User: How does this antibody Fv sit on the heat shock protein HspQ?

Target: MTTMDEKIASFGIGQVIHHREFNYRGVIFDVDAVFQGTEEWFQKNVGVGNPSKEEPWYHVLIDQDGRVAYVAERNLLADDPTEPVEHPLLENFFTGFNGDHYQARQTLN

Starting design: VH: QVQLVESGPEMRKPGESLKISCKTSGYSLNDYAMAWVRQLPGKGLQWMGIIYARFNFKRYHPSVQGHVTMSTDSSLTTAYLQWSSLKASDTGIYYCARLNNNEERAFSFESWGQGTLVTVSS VL: DIQLTQSPDSLAVSLGERATINCKSSQSLLNKYNKKNQLAWYQHKSGQPPKLLFFWASTRVSGVSDRFSGSGSGTDFTLTIDNLQAEDVALYYCQHNRAARFNFGQGTKLEIK

Modelled complex:
């Protein structure tokens, strides 16, 4: 039952990825099993790759940028994690890097 | 429709406190970072800092670090810029500006408040 | 920290002529992954808030006249205003947006000659 949701999510928190179409690189700091935005946001901001609301959606810190993206799984690819990610919010979510992925900060809230 | 409406002009003496506001409508401060930008007399635009209310994160320009405080209200509709002790050199115009957050655009400031004139003199 | 230096500090150009404003960055503003230059141009007229003209160095904001163009990459950028009009009298600023630091150049004052 919950196992099917885990199989659907291909990427995890702290994983370095890049966007298939826009080529930005980033690190995932949160994952939604399905789209959690509003219908208005979806219609206004979504078109590339024809993503589904029923696939996983990811919150991403964009490398060398100050932005946070919300991106469907079909638009992401795994990326080489060896170069550091540069983002002002990195320390809000991560304590370090273990050679494979960023290590999530323990929940304080 | 996105609007940023700043509080009105202020006159103060050196050493006094001041808190100015930027009231937003058409969006939530939870969804977009807010910056403060000033123009001092005879000077150009100076970025003062940015606040990401959603993440409780602030970054200040070194020239104002420790001198001003940025904050938001609990309803996430109003941003504030605050001095505990004004200096005459703080005289200028203070703008709030919203950082764009669409992946098809650069992060830049398209939406601005009208500016708040702050005058600090003896 | 990244410094932006504009040149000239002021210039006077005859109506109908071309104005050229340069911006140099102390470090490259090219994002090496998405290949976009993290530089913006603003117009600031007295009594108004700043107005965004270009982002990614050369992408014009909707409603900005096609007499304006932005160009350059890396560390060297140019704003060009063709067929100068009286309404173009303003201060012009470049700005970087690297790592949530949003420093402006010192500004260039454009006047009619």
């Amino acid at each position: 039952m919950t196992t099917m949701d885990e199989k659907i999510a291909s990427f995890g928190i702290g994983q370095v990825i890049h966007h298939r179409e826009f080529n930005y690189r980033g690190v995932i700091f949160d994952v939604d099993a399905v789209f959690q935005g509003t219908e208005e946001w979806f219609q206004k901001n979504v078109g590339v790759g024809n993503p589904s609301k029923e696939e996983p959606w990811y919150h991403v810190l964009i490398d060398q940028d100050g932005r946070v993206a919300y991106v469907a799984e079909r638009n992401l690819l795994a990326d080489d994690p060896t170069e550091p990610v540069e983002h002002p919010l990195l320390e809000n979510f991560f304590t370090g890097f273990n050679g494979d992925h960023y290590q999530a900060r323990q929940t304080l809230n | 429709q996105v609007q940023l409406v700043e509080s009105g002009p202020e006159m103060r003496k050196p050493g006094e406190s001041l808190k100015i506001s930027c009231k937003t409508s058409g969006y939530s401060l939870n969804d977009y970072a807010m910056a403060w930008v000033r123009q001092l007399p005879g000077k150009g635009l100076q970025w003062m800092g940015i606040i990401y209310a959603r993440f409780n994160f602030k970054r200040y320009h070194p020239s104002v670090q420790g001198h001003v405080t940025m904050s938001t209200d609990s309803s996430l509709t109003t941003a504030y810029l605050q001095w505990s002790s004004l200096k005459a050199s703080d005289t200028g115009i203070y703008y709030c500006a919203r950082l764009n957050n669409n992946e098809e655009r650069a992060f830049s400031f398209e939406s601005w408040g009208q500016g708040t004139l702050v005058t600090v003199s003896s | 920290d990244i410094q932006l230096t504009q040149s000239p500090d002021s210039l006077a150009v005859s109506l109908g002529e071309r104005a050229t404003i340069n911006c140099k960055s102390s470090q490259s503003l090219l994002n090496k992954y998405n290949k976009k230059n993290q530089l913006a141009w603003y117009q600031h007229k007295s009594g108004q808030p700043p107005k965004l003209l270009f982002f990614w160095a050369s992408t014009r904001v909707s409603g900005v006249s096609d007499r304006f163009s932005g160009s350059g990459s890396g560390t060297d950028f140019t704003l060009t205003i063709d067929n100068l009009q009286a309404e173009d009298v303003a201060l012009y600023y470049c700005q970087h947006n690297r790592a949530a630091r949003f420093n402006f150049g010192q500004g260039t004052k454009l006047e009619i000659k």

Reply: Every structure and binding verdict here comes from computation, not measurement. Numbering runs sequentially along the target, heavy chain (HC) and light chain (LC). HC CDR-H2 covers a hydrophobic patch around target Phe29, Leu89 and Phe93, while CDR-H3 reaches Phe22, Tyr24 and Arg67. LC CDR-L1 and CDR-L3 meet the target loop at Asp63 and Gln64. This design is the first baseline.

User: What does HC phenylalanine 107 to tyrosine do?

Reply: This CDR-H3 ring rests against target Arg67. Predicted binding is essentially unchanged. Tyrosine keeps the contact, and its hydroxyl apparently adds little.

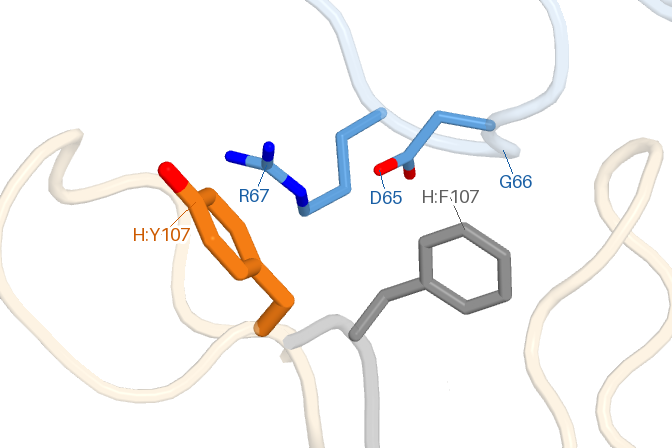
HC phenylalanine 107 to tyrosine near target Arg67, with the old side chain gray, the new orange and the target blue. Each close-up shows one of several predicted models, with close polar atoms joined by dashes; the description keeps to bonds found in a majority of the models.

User: And HC tyrosine 52 to arginine, with LC lysine 32 to arginine?

Reply: HC Tyr52 touches target Leu89 and hydrogen-bonds to the Gly66 backbone. LC Lys32 pairs with target Glu83, and its backbone bonds to Gln64. The variant is expected to be a much weaker binder. No reliable pose emerges, and neither change can be singled out.

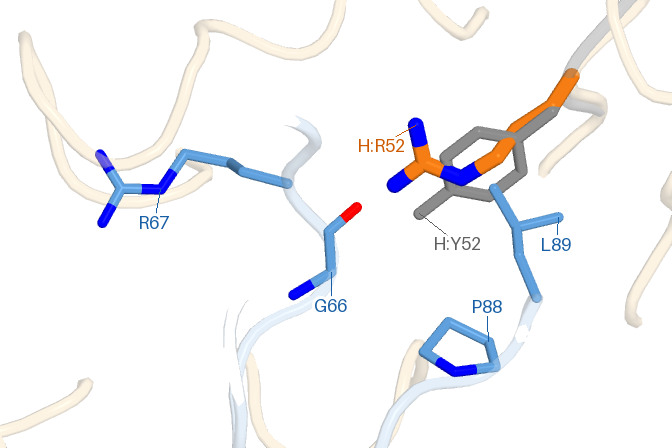
HC tyrosine 52 to arginine, superimposed beside target Gly66 and Leu89.

User: What about HC phenylalanine 55 to leucine?

Reply: Phe55 lies against target Phe29, Val68 and Phe93. The change is predicted to diminish binding. Leucine keeps both phenylalanine contacts but loses Val68, and probably fills this patch less well than a ring.

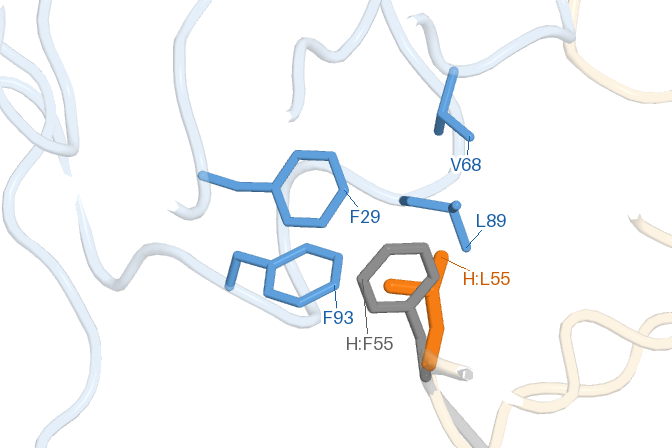
HC phenylalanine 55 to leucine, superimposed near target Phe29, Val68 and Phe93.

User: How does LC glutamine 38 to lysine fare?

Reply: Gln38, in CDR-L1, hydrogen-bonds to the backbone of target Gln64. Lysine is expected to hurt badly. The model finds no convincing pose, so poor tolerance of a positive charge here is only a guess.

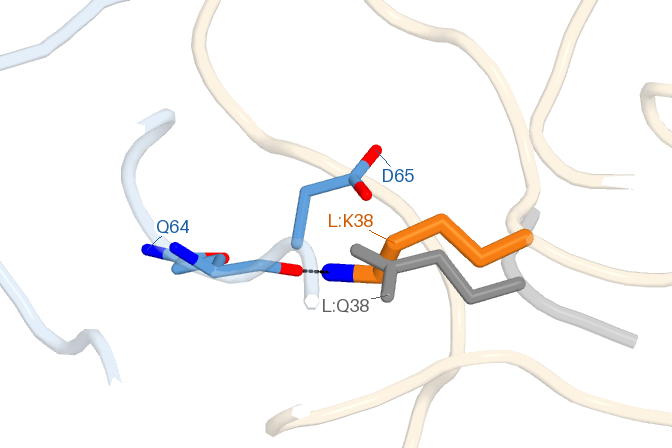
LC glutamine 38 to lysine beside target Gln64 and Asp65.

User: Suppose we change LC leucine 30 to tyrosine?

Reply: Leu30 only grazes target Gln64. Expected binding stays about level. Tyrosine is equally peripheral, and although LC Gln38 loses its backbone bond, LC Asn97 gains one to target Gly66.

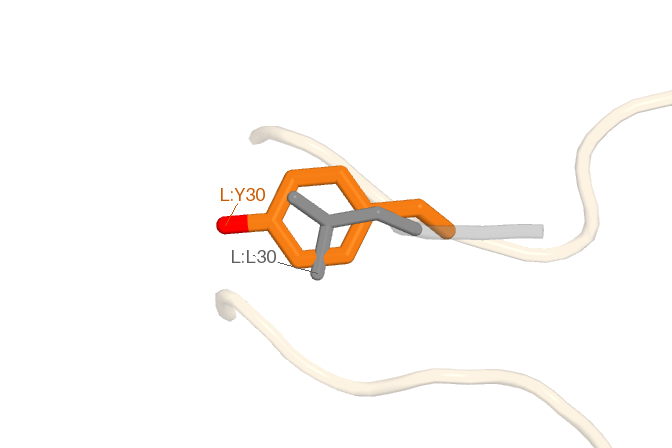
LC leucine 30 to tyrosine, with no target residue close enough to draw.

User: What happens with HC arginine 105 to glutamine?

Reply: Arg105, in CDR-H3, bonds through its backbone to target Arg67. This step is predicted to boost binding and becomes the baseline. Gln105 makes no lasting target contact, while LC Gln38 switches its bond from target Gln64 to Asp65. Removing a positive charge near Arg67 may be the benefit.

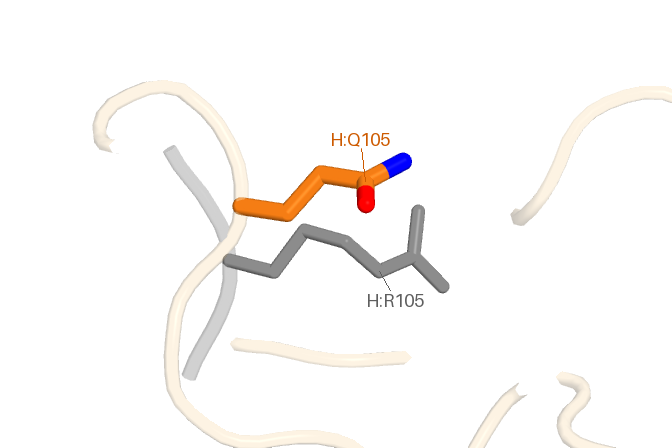
HC arginine 105 to glutamine, with no target residue close enough to draw.

User: And HC arginine 54 to leucine?

Reply: On this baseline, Arg54 of CDR-H2 forms a salt bridge with target Asp32 and a hydrogen bond with His59. The variant is expected to be a weaker binder. Leucine merely brushes His59, and losing both polar links is the likely cost.

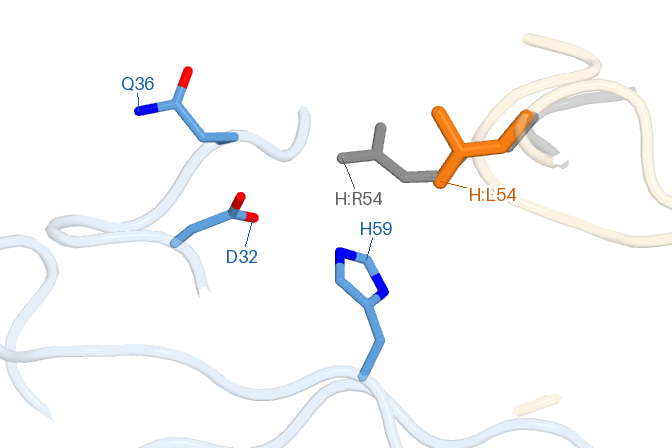
HC arginine 54 to leucine near target Asp32 and His59.

User: What about LC asparagine 34 to aspartate?

Reply: Asn34, in CDR-L1, leans on target Tyr24. The change is expected to help and is carried forward. Aspartate keeps that contact and adds a salt bridge to target Arg67, plausibly because it supplies an opposite charge in nearly the same shape. LC Asn31 also gains a bond to target Asp65.

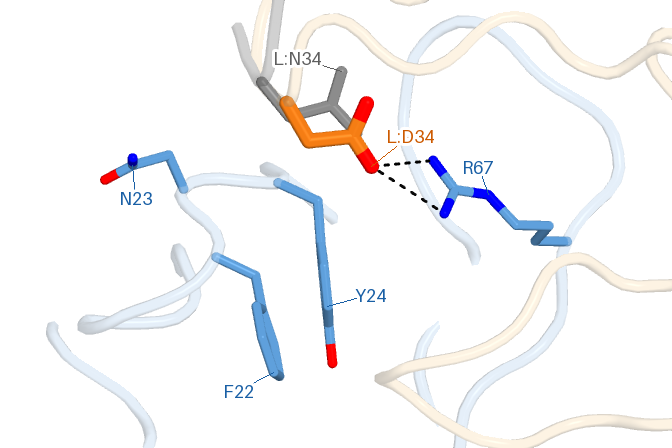
LC asparagine 34 to aspartate beside target Tyr24 and Arg67.

User: Then LC aspartate 34 to threonine?

Reply: Asp34 engages target Tyr24 and Arg67. Threonine is predicted to diminish binding. It still touches Tyr24 but has no salt bridge, which suggests the charge matters.

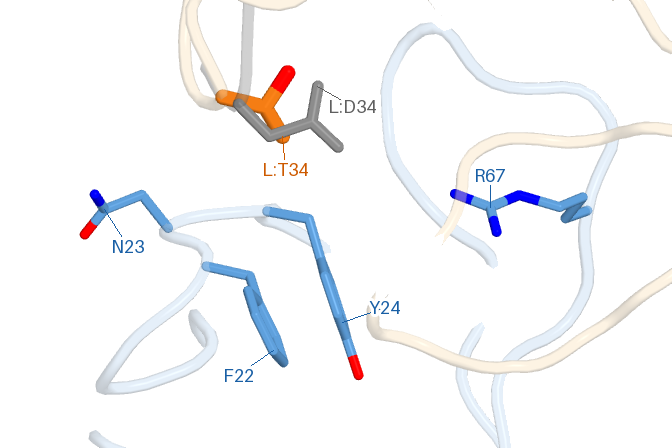
LC aspartate 34 to threonine beside target Tyr24 and Arg67.

User: How does LC leucine 30 to tyrosine do on the current baseline?

Reply: Leu30 still just skims target Gln64. Again the prediction hardly moves. Tyrosine makes the same glancing contact, so Leu30 stays.

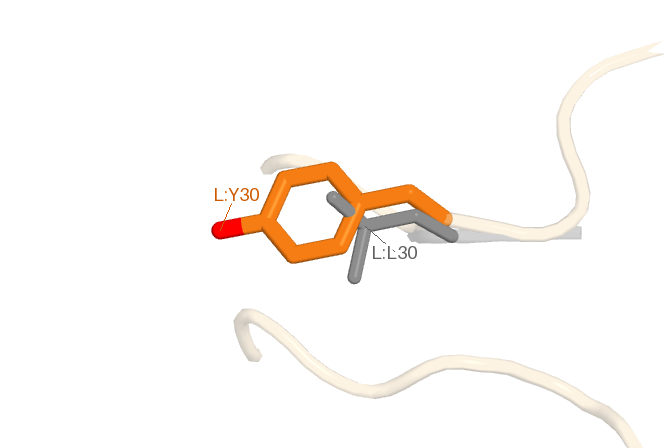
LC leucine 30 to tyrosine, with no target residue in drawing range.

User: And its neighbour, LC asparagine 31 to aspartate?

Reply: Asn31 touches target Gln64 and hydrogen-bonds to Asp65 and the Asp63 backbone. A far weaker binder is expected. The antibody adopts a different pose, with Asp31 pairing with target Arg74. Aspartate cannot donate hydrogen bonds as the amide does, and the acidic loop probably repels it.

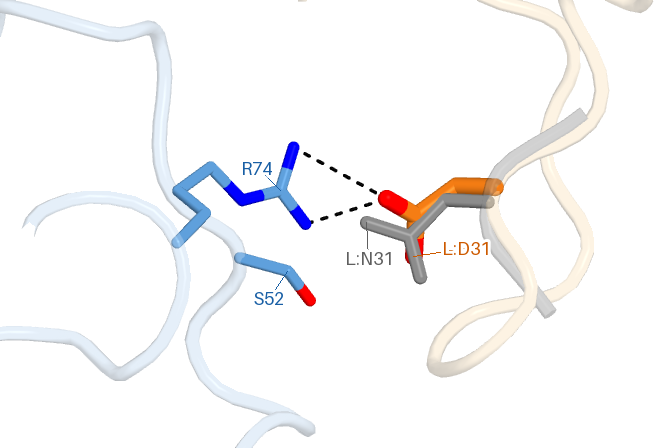
LC asparagine 31 to aspartate, superimposed near target Ser52 and Arg74.

User: What does LC aspartate 34 to lysine do?

Reply: It replaces the side chain touching target Tyr24 and bridging to Arg67. The change is expected to hurt severely. Lysine loses both contacts and bonds to the target Phe22 backbone instead, likely pushed away by Arg67's matching charge.

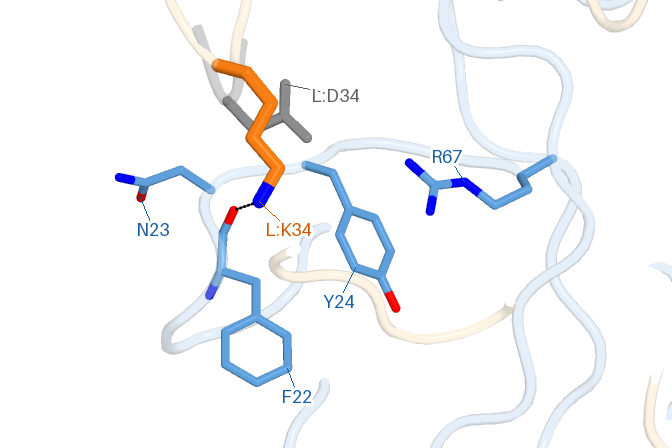
LC aspartate 34 to lysine near target Phe22, Tyr24 and Arg67.

User: What about HC phenylalanine 57 to valine, with LC alanine 99 to asparagine?

Reply: HC Phe57 meets target Leu89 and Asn92, while LC Ala99 scarcely reaches Pro88. This variant is expected to be a stronger binder and becomes the baseline. Val57 contacts target Leu89 and Phe93, and Asn99 brushes Gly66 and Pro88. HC Tyr32 also gains a bond to target Glu40, and LC Gln38 one to Arg67. The smaller valine may let the loop settle, but neither change is tested alone.

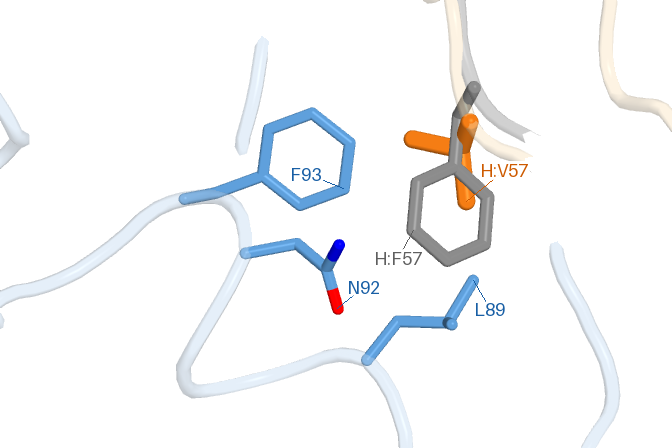
HC phenylalanine 57 to valine near target Leu89, Asn92 and Phe93.

User: And HC phenylalanine 55 to tyrosine?

Reply: Phe55 now touches target Phe29, His59 and Phe93. The change is expected to make little difference, so the baseline stands. Tyrosine keeps those contacts, reaches Val68 and hydrogen-bonds to His59. The shared ring seems to be what counts.

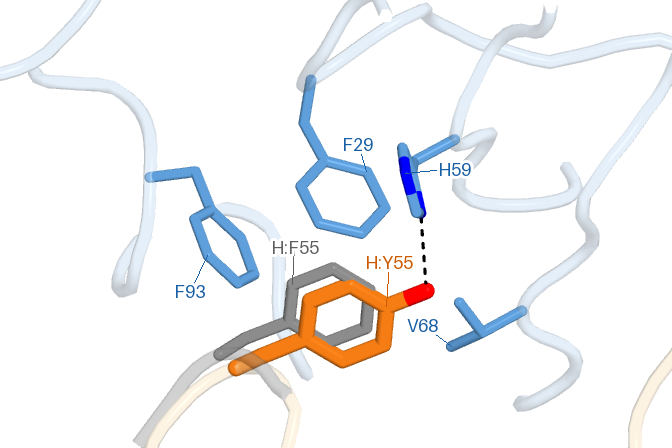
HC phenylalanine 55 to tyrosine among target Phe29, His59, Val68 and Phe93.

User: How about HC phenylalanine 55 to arginine, with HC asparagine 102 to valine?

Reply: Phe55 covers that same patch, and Asn102 rests on target Asn45. Together they are predicted to diminish binding sharply. Arg55 pairs with target Asp30 but leaves Phe29 and His59, while Val102 still touches Asn45. HC Tyr32 and HC Arg98 lose their links to target Glu40. Losing the ring may contribute, though the two changes cannot be separated.

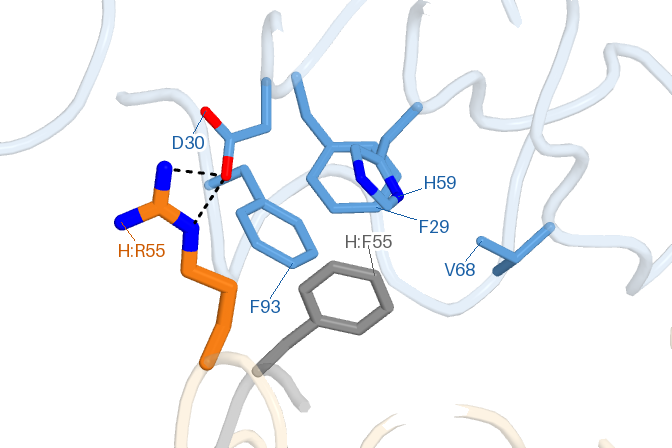
HC phenylalanine 55 to arginine near target Phe29, Asp30 and Phe93.

User: Which design comes out best, and what does this target want?

Reply: The best carries HC Val57 and Gln105 with LC Asp34 and Asn99. It is expected to be a much stronger binder than the start.

Its sequence: VH: QVQLVESGPEMRKPGESLKISCKTSGYSLNDYAMAWVRQLPGKGLQWMGIIYARFNVKRYHPSVQGHVTMSTDSSLTTAYLQWSSLKASDTGIYYCARLNNNEEQAFSFESWGQGTLVTVSS VL: DIQLTQSPDSLAVSLGERATINCKSSQSLLNKYDKKNQLAWYQHKSGQPPKLLFFWASTRVSGVSDRFSGSGSGTDFTLTIDNLQAEDVALYYCQHNRNARFNFGQGTKLEIK

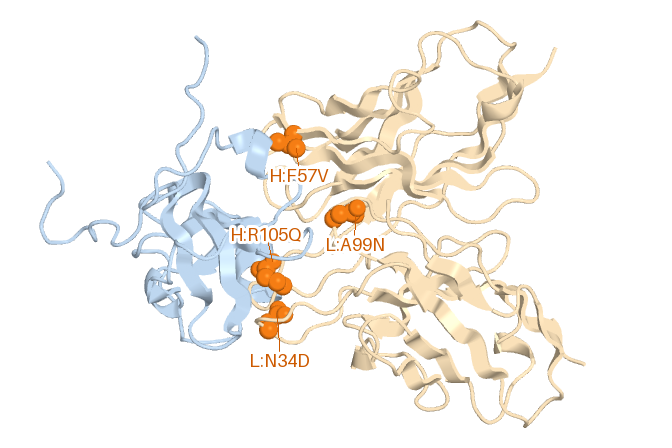
The whole final complex, target pale blue and binder pale orange, with changed side chains as orange spheres.

The predictions favor an aromatic ring at HC 55 against target Phe29 and Phe93, beside HC Arg54 pairing with target Asp30 and Asp32. Valine at HC 57 suits target Leu89, at least alongside LC Asn99. Target Arg67 favors aspartate at LC 34, and glutamine is preferred over arginine at HC 105. The target's Asp63 to Arg67 loop favors neutral amides at LC 31 and 38. HC 107 accepts phenylalanine or tyrosine, and LC 30 leucine or tyrosine.

The predictions argue against leucine at HC 54 or 55, aspartate at LC 31, threonine at LC 34, and lysine at LC 34 or 38.